The target is a tail assembly chaperone from Pseudomonadota.

Target sequence: MDQTAIIKKIRDARSIWIELGDGKKIQIIRPTELQAYQKFYKKNDTGLMVFSLEFDAVKEFITAWDGFTEADILGQEIGSSDKIDYQPAFFDEVLADRIEWVPIIVGGLIAEIEKAQKKKADSVKK

Starting minibinder sequence: SLTYDFDMTEEEAKEILDEDLTEEERELAEFAYEVGEKYRKAGGSPAFPYKLAAVTLQMLRERNQ

Backbone model:
């Protein structure tokens, strides 16, 4: 198996599709433990170092979407029904008026992180 | 920017959700709770729906300031 195929299998194993509704979905890739440690380790109000996921950092783990159109980005009066491919620059425009997607996307990412942590913890326990 | 706090307890989340909520806040918090329940059933922690709802409410409030 060549390096490209190995990398694809690693990436695919960490990727899931999240349904947003209205025929739309978004693909996220779960952070590795190292990425989570580097991106999310911050002091809380009591000075304790904790993991805290910032929403701006969530964008780094979005890899694709499906079902989005020009109208979704530009508004119904300007945008057509033509499908548009995911680009990170469009993410903020899409979420500007769709705060209900925040818990879906954030929740999906956190749920995957928690499942991986639980699976690892369970394999260590006797 | 908006944040999610991994170390919030279920009880802290419930206290946030027991506050007086606007109609918009209540609808979003209820939706976020339902989203969290779907993820919890797929293998998540029992506290997850409350935490997701509470954090989502806080994000909405910060945005509306």
């Amino acid at each position: 198996m060549d390096q490209t195929a190995i990398i694809k299998k690693i990436r695919d194993a960490r990727s899931i599709w999240i349904e947003l509704g209205d025929g739309k979905k978004i693909q996220i890739i779960r952070p590795t433990e190292l990425q989570a440690y580097q991106k999310f380790y911050k002091k809380n109000d009591t000075g304790l170092m904790v993991f805290s996921l910032e929403f701006d950092a969530v964008k780094e783990f979005i890899t694709a979407w499906d079902g989005f159109t020009e109208a979704d980005i530009l508004g119904q009066e300007i945008g057509s029904s033509d499908k548009i491919d995911y680009q990170p620059a469009f993410f903020d425009e899409v979420l500007a008026d769709r705060i209900e997607w925040v818990p879906i996307i954030v929740g999906g990412l956190i749920a995957e992180i928690e499942k991986a942590q639980k699976k690892k913890a369970d394999s260590v326990k006797k | 920017s908006l944040t999610y706090d991994f170390d919030m307890t279920e009880e802290e989340a419930k206290e946030i959700l027991d506050e007086d909520l606007t109609e918009e806040e209540r609808e979003l918090a209820e939706f976020a709770y339902e989203v969290g329940e779907k993820y919890r059933k797929a293998g998540g922690s029992p506290a997850f729906p409350y935490k997701l709802a509470a954090v989502t409410l806080q994000m909405l409030r910060e945005r509306n300031q």

All structures and binding effects described here are computed predictions, and none has been measured.

We begin with Y4Q/Y39L, which ranks worse than its parent, meaning the best design so far, here the starting sequence. In the parent, the binder's loop residue Tyr4 makes a backbone hydrogen bond with target Leu53 and rests against Ile110. Binder Tyr39, on helix 2, hydrogen-bonds to the backbone of target Ile104 and covers Gly107, Gly108 and Ala111. The mutant cannot be placed reliably on the target. Losing the aromatic rings is a plausible cause, but we cannot separate the two mutations.

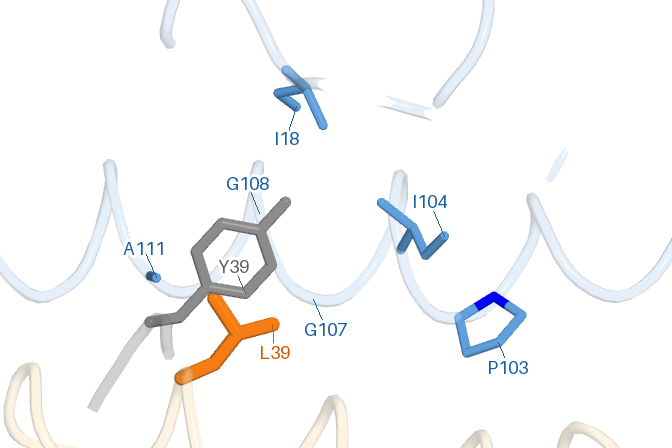
Binder mutation Y39L, with the old side chain in gray, the new one in orange, and target residues including Ile104, Gly107, Gly108 and Ala111 in blue. Only one of the repeated predictions is pictured each time, with dashes for its possible hydrogen bonds; the text goes by what most predictions agree on, which may be fewer bonds.

For F31M/Y39R, the predicted effect is negative. Binder Phe31, also on helix 2, normally lies across target Glu100, Pro103 and Ile104, next to the patch under the binder's Tyr39. There is no dependable model of the new contacts. Flexible methionine and arginine may cover this target helix less well than flat rings do, though either mutation could be responsible.

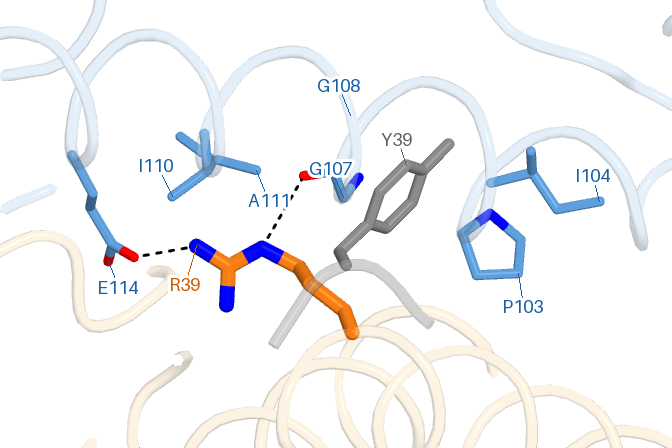
Binder mutation Y39R, shown with target Ile104, Gly107, Gly108, Ala111 and Glu114.

Moving to binder helix 3, F48K/T56W ranks worse. The parent's Phe48 sits against target Gly107 and Ile110, and its Thr56 meets target Pro103. This design puts a charge on a nonpolar patch and a bulky ring where a small side chain fits. Either might disrupt the interface, but the predicted complex is too uncertain to tell us which.

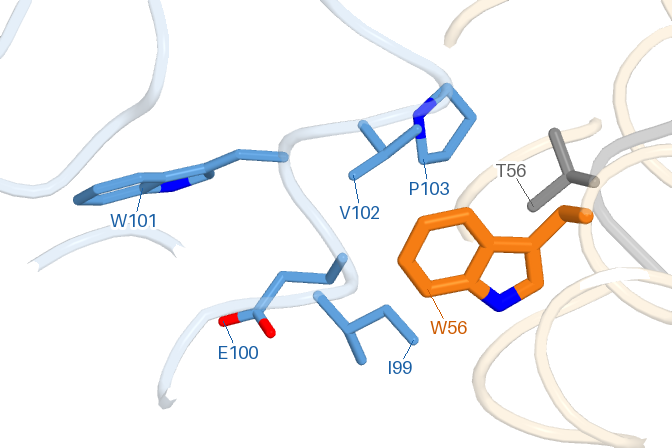
Binder mutation T56W beside the target stretch from Ile99 to Pro103.

D5Q, in the binder's N-terminal loop, leaves the ranking about the same. Neither aspartate nor glutamine keeps a consistent contact with the target, so the charge here seems to matter little. The starting sequence remains the parent.

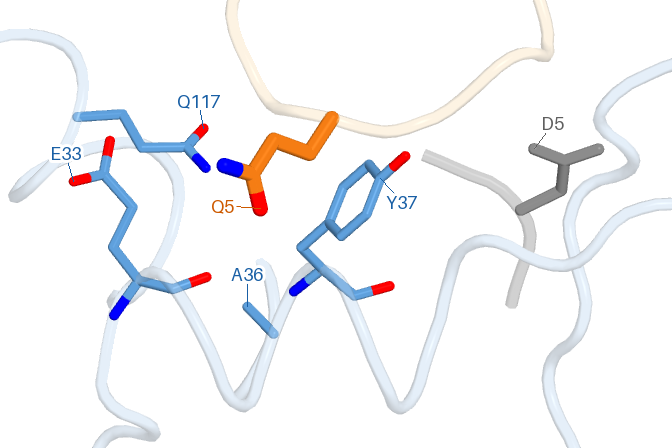
Binder mutation D5Q, with the old binder laid onto the new pose and target Glu33, Ala36, Tyr37 and Gln117 drawn.

Now take R63D, near the end of binder helix 3. The predicted effect is large and positive, and this design becomes the parent. Binder Arg63 leans on target Ile99, whereas the aspartate only grazes it. Elsewhere, binder Asp7 gains contact with target Phe51. A shorter side chain of opposite charge may let the binder settle differently, but the local contacts do not explain so large a gain.

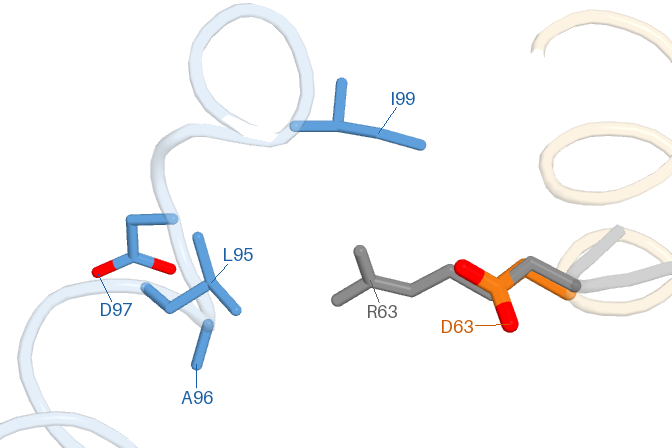
Binder mutation R63D with target Leu95, Ala96, Asp97 and Ile99.

Against this new parent, L52V ranks far worse. Binder Leu52 extends from helix 3 to target Pro103 and Gly107, and with valine there is no reliable docked arrangement. Valine is still hydrophobic, but it is shorter and branches closer to the backbone, so it probably cannot fill the same space.

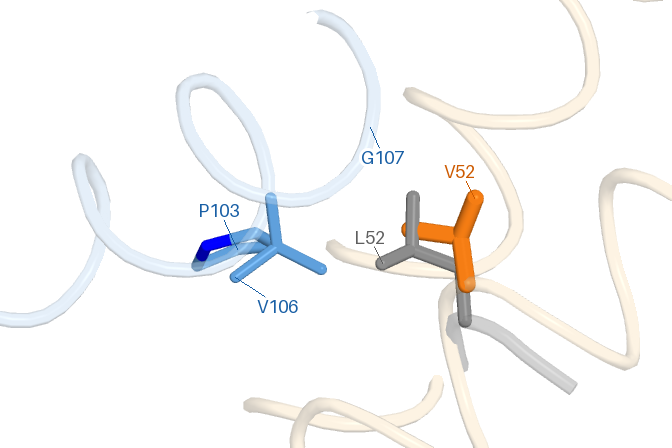
Binder mutation L52V facing target Pro103, Val106 and Gly107.

F48Y/L60V has a strongly negative predicted effect. In the parent's helix 3, Phe48 now contacts target Gly107, Ile110, Ala111 and Glu114, while binder Leu60 rests on target Ile99. The mutant's position on the target is unresolved. Tyrosine's hydroxyl may be awkward to bury, or valine may fall short of its partner, and the pair does not distinguish these explanations.

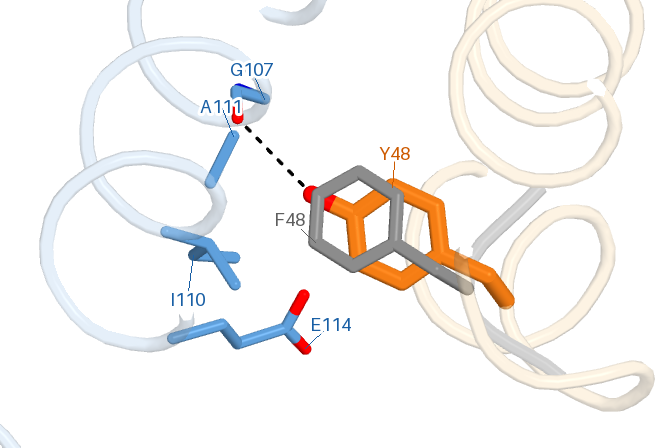
Binder mutation F48Y with target Gly107, Ile110, Ala111 and Glu114.

With V55M, on the same helix, the design ranks far worse. Binder Val55 touches target Leu53, part of the segment that pairs with the binder's N-terminal loop. A longer methionine could crowd this junction, although we have no trustworthy mutant complex in which to check that.

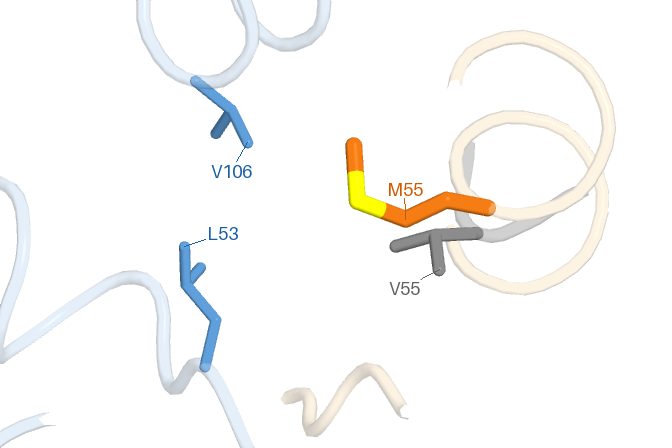
Binder mutation V55M near target Leu53 and Val106.

Back in the loop, the predicted effect of D7E is large and negative. Binder Asp7 lies against target Val50 and Phe51 and hydrogen-bonds to the latter's backbone. With glutamate, the prediction does not settle on a convincing placement. Since the charge is unchanged, the likely problem is length: an extra methylene could spoil the hydrogen bond's geometry.

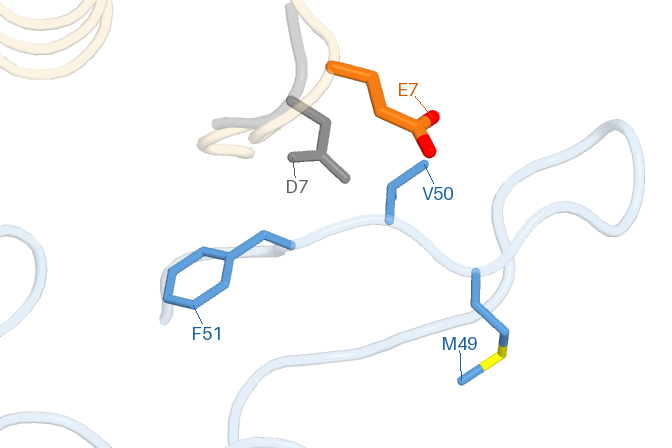
Binder mutation D7E, with the variant laid onto the earlier design's pose beside target Met49, Val50 and Phe51.

Next is A42E, on binder helix 2, which ranks better and is carried forward. Alanine has no lasting target contact here, but glutamate forms a salt bridge with target Lys115. Binder Ser1 also gains a hydrogen bond to target Glu54. The benefit plausibly comes from reaching a complementary charge at the edge of the interface without sacrificing a packing residue.

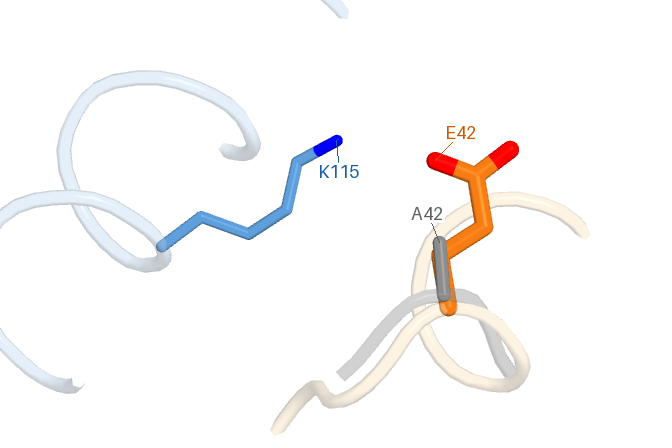
Binder mutation A42E and target Lys115.

L2N/D18G has a positive predicted effect, so both mutations join the parent. At binder loop position 2, leucine and asparagine alike only brush target Leu53, Glu54 and Phe55. Position 18, on binder helix 1, has no regular target partner before or after, and binder Ser1 loses its packing against target Glu54. These contacts do not account for the improvement, and neither mutation can take the credit alone.

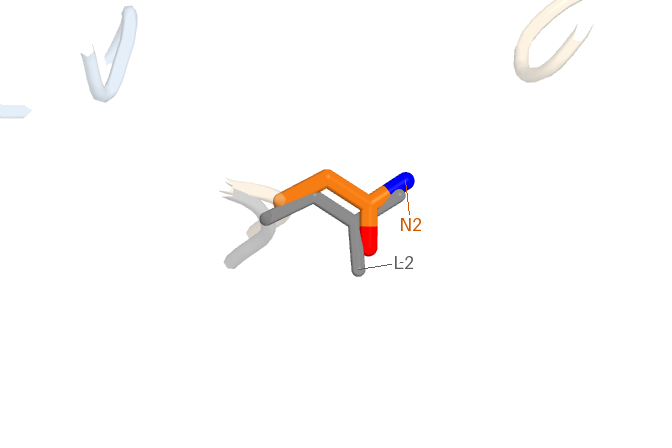
Binder mutation L2N, with no target residue close enough to be drawn.

One residue along the loop, T3V ranks about level with the parent. Binder Thr3 contacts target Glu54, and valine adds target Lys42 and Ser52. The binder also gains packing from Ser1 to target Asp56, and a hydrogen bond between the backbones of its Asp7 and target Phe51. Extra contacts, then, need not improve predicted binding, and threonine stays.

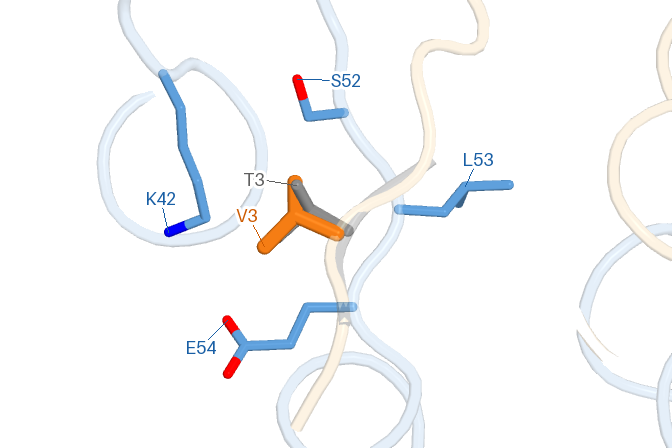
Binder mutation T3V among target Lys42, Ser52, Leu53 and Glu54.

L28F, on helix 2, ranks worse. Binder Leu28 sits against target Ile99 and Glu100, while phenylalanine meets Ile99 and Pro103. Binder Phe31 and Leu52 both lose target Pro103, and binder Phe48 loses target Ala111. In exchange, binder Leu52 reaches target Val106, and binder Asp7 pairs its backbone with that of target Phe51. The larger ring appears to displace its neighbours from contacts that suit them better.

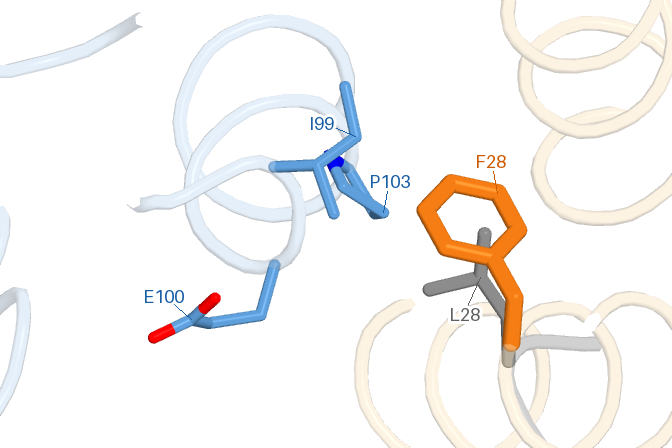
Binder mutation L28F with target Ile99, Glu100 and Pro103.

For G44A/D63R, the predicted effect is roughly neutral, and neither mutation is kept. Binder Gly44, in the loop between helices 2 and 3, has no stable target contact, whereas alanine touches target Ala111. The restored binder Arg63 returns to target Ile99, which the parent's aspartate does not engage. Binder Ser45 gains hydrogen bonds to target Glu114, but binder Glu42 loses its salt bridge to target Lys115. Why doesn't undoing R63D cost more? Alanine may compensate, or aspartate may matter less in this parent.

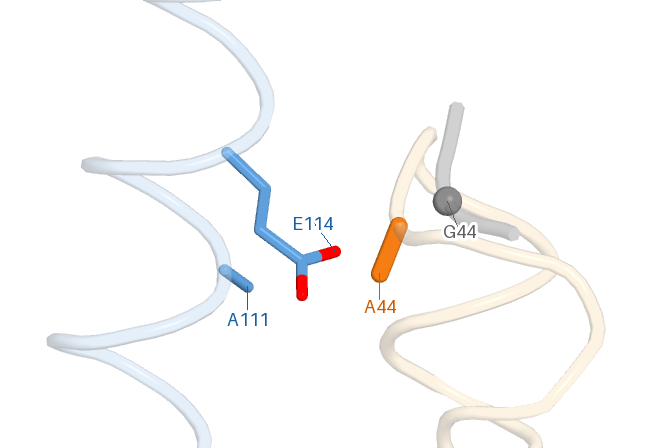
Binder mutation G44A near target Ala111 and Glu114.

K14R makes essentially no difference to the ranking and is not retained. On binder helix 1, neither lysine nor arginine holds a contact with the target. Swapping one positive side chain for another here presumably changes little.

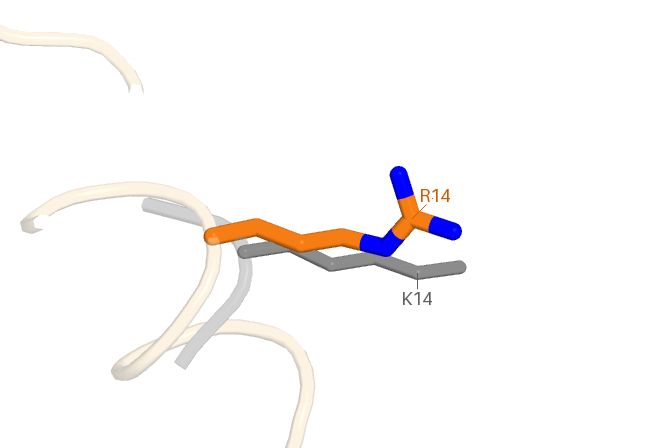
Binder mutation K14R, with no target residue near enough to show.

F48T ranks far worse than the parent. Binder Phe48 spans target Gly107, Ile110, Ala111 and Glu114, but threonine merely skims Glu114. The salt bridge from binder Glu42 also disappears, binder Met59 shifts from target Leu53 to Val102, and binder Tyr39 gains packing against target Ile104. This single mutation isolates position 48, and suggests that a small polar side chain cannot replace a broad nonpolar ring. The earlier lysine and tyrosine designs are consistent with that preference.

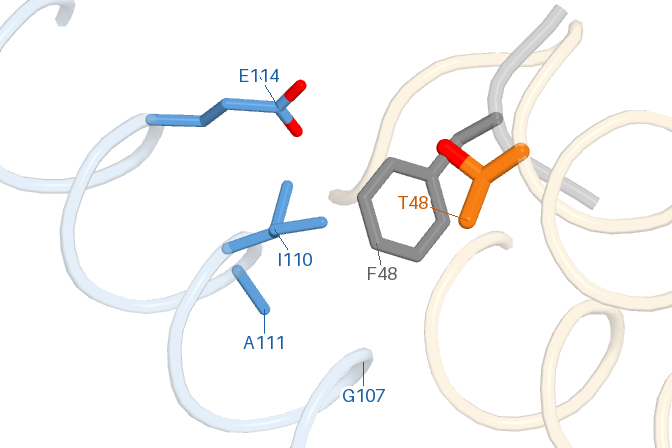
Binder mutation F48T opposite target Gly107, Ile110, Ala111 and Glu114.

With D5N, the ranking is about unchanged, and the parent stands. Aspartate and asparagine at this binder loop position both make only glancing contact with target Val50 and Phe51. As with D5Q, the negative charge seems dispensable.

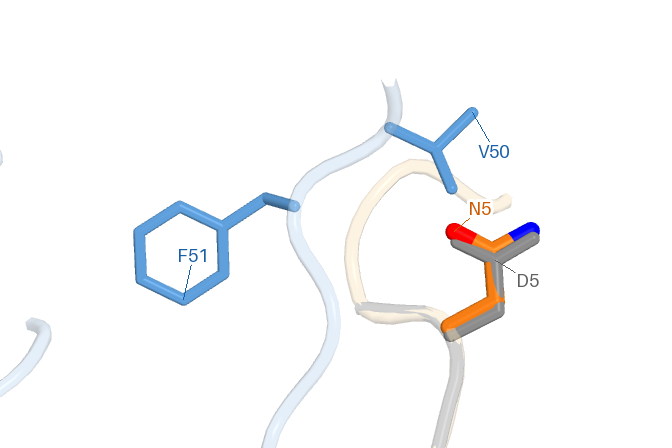
Binder mutation D5N beside target Val50 and Phe51.

At the neighbouring loop position, F6L has a strongly negative predicted effect. Binder Phe6 shares a backbone hydrogen bond with target Phe51 and nestles against that residue and Ile110. Leucine keeps all of this and even adds target Leu53, so the contact partners alone do not explain the drop. The aromatic ring may fill the site more closely or interact more favorably with the target's Phe51 ring.

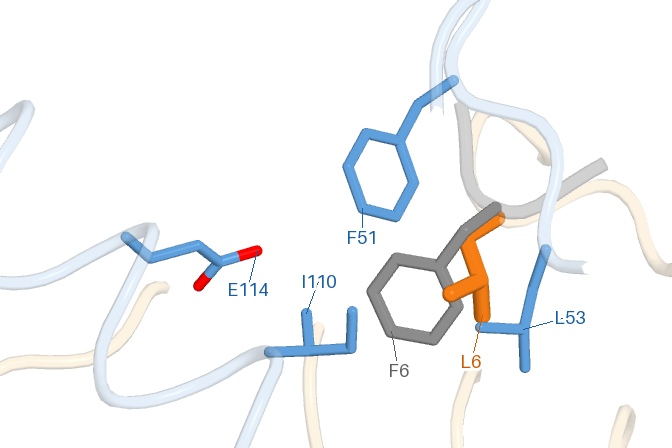
Binder mutation F6L with target Phe51, Leu53, Ile110 and Glu114.

The best design overall is therefore L2N/D18G/A42E/R63D. It ranks far better than the starting sequence, and its interface is predicted with confidence.

Final sequence: SNTYDFDMTEEEAKEILGEDLTEEERELAEFAYEVGEKYRKEGGSPAFPYKLAAVTLQMLREDNQ

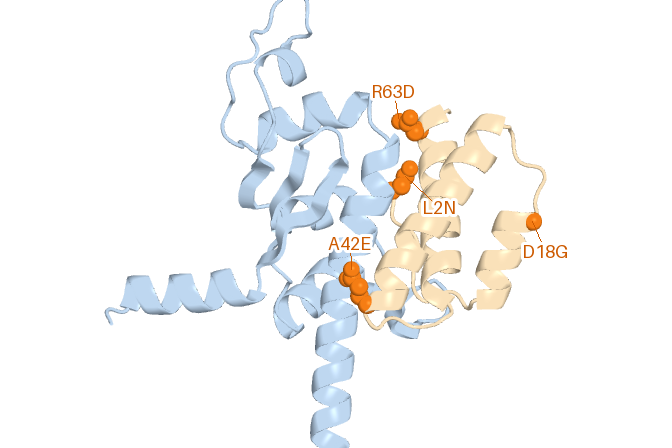
The whole final complex, with the target in pale blue, the binder in pale orange, and side chains that differ from the start as orange spheres.

So what does this target want from a binder? Along target Val50 to Leu53, the predictions favor an extended segment that pairs backbone to backbone, as binder Tyr4 and Phe6 do. They prefer phenylalanine to leucine at binder position 6, and the short aspartate to glutamate at 7, while positions 3 and 5 tolerate the mutations tried.

Across target Ile99 to Glu114, they favor a closely fitted, largely nonpolar face. Single mutations support the binder's aromatic Phe48 and medium-sized Leu28 and Leu52, along with compact Val55 against target Leu53. The binder's aromatic Phe31 and Tyr39, small Thr56 and aliphatic Leu60 also line this face, although they are tested only in pairs.

At the edges, the predictions favor binder Glu42 opposite target Lys115, and aspartate at binder position 63, whose advantage may depend on the surrounding sequence. They disfavor shrinking, enlarging or adding polarity to the central packing residues, even when the mutation looks conservative.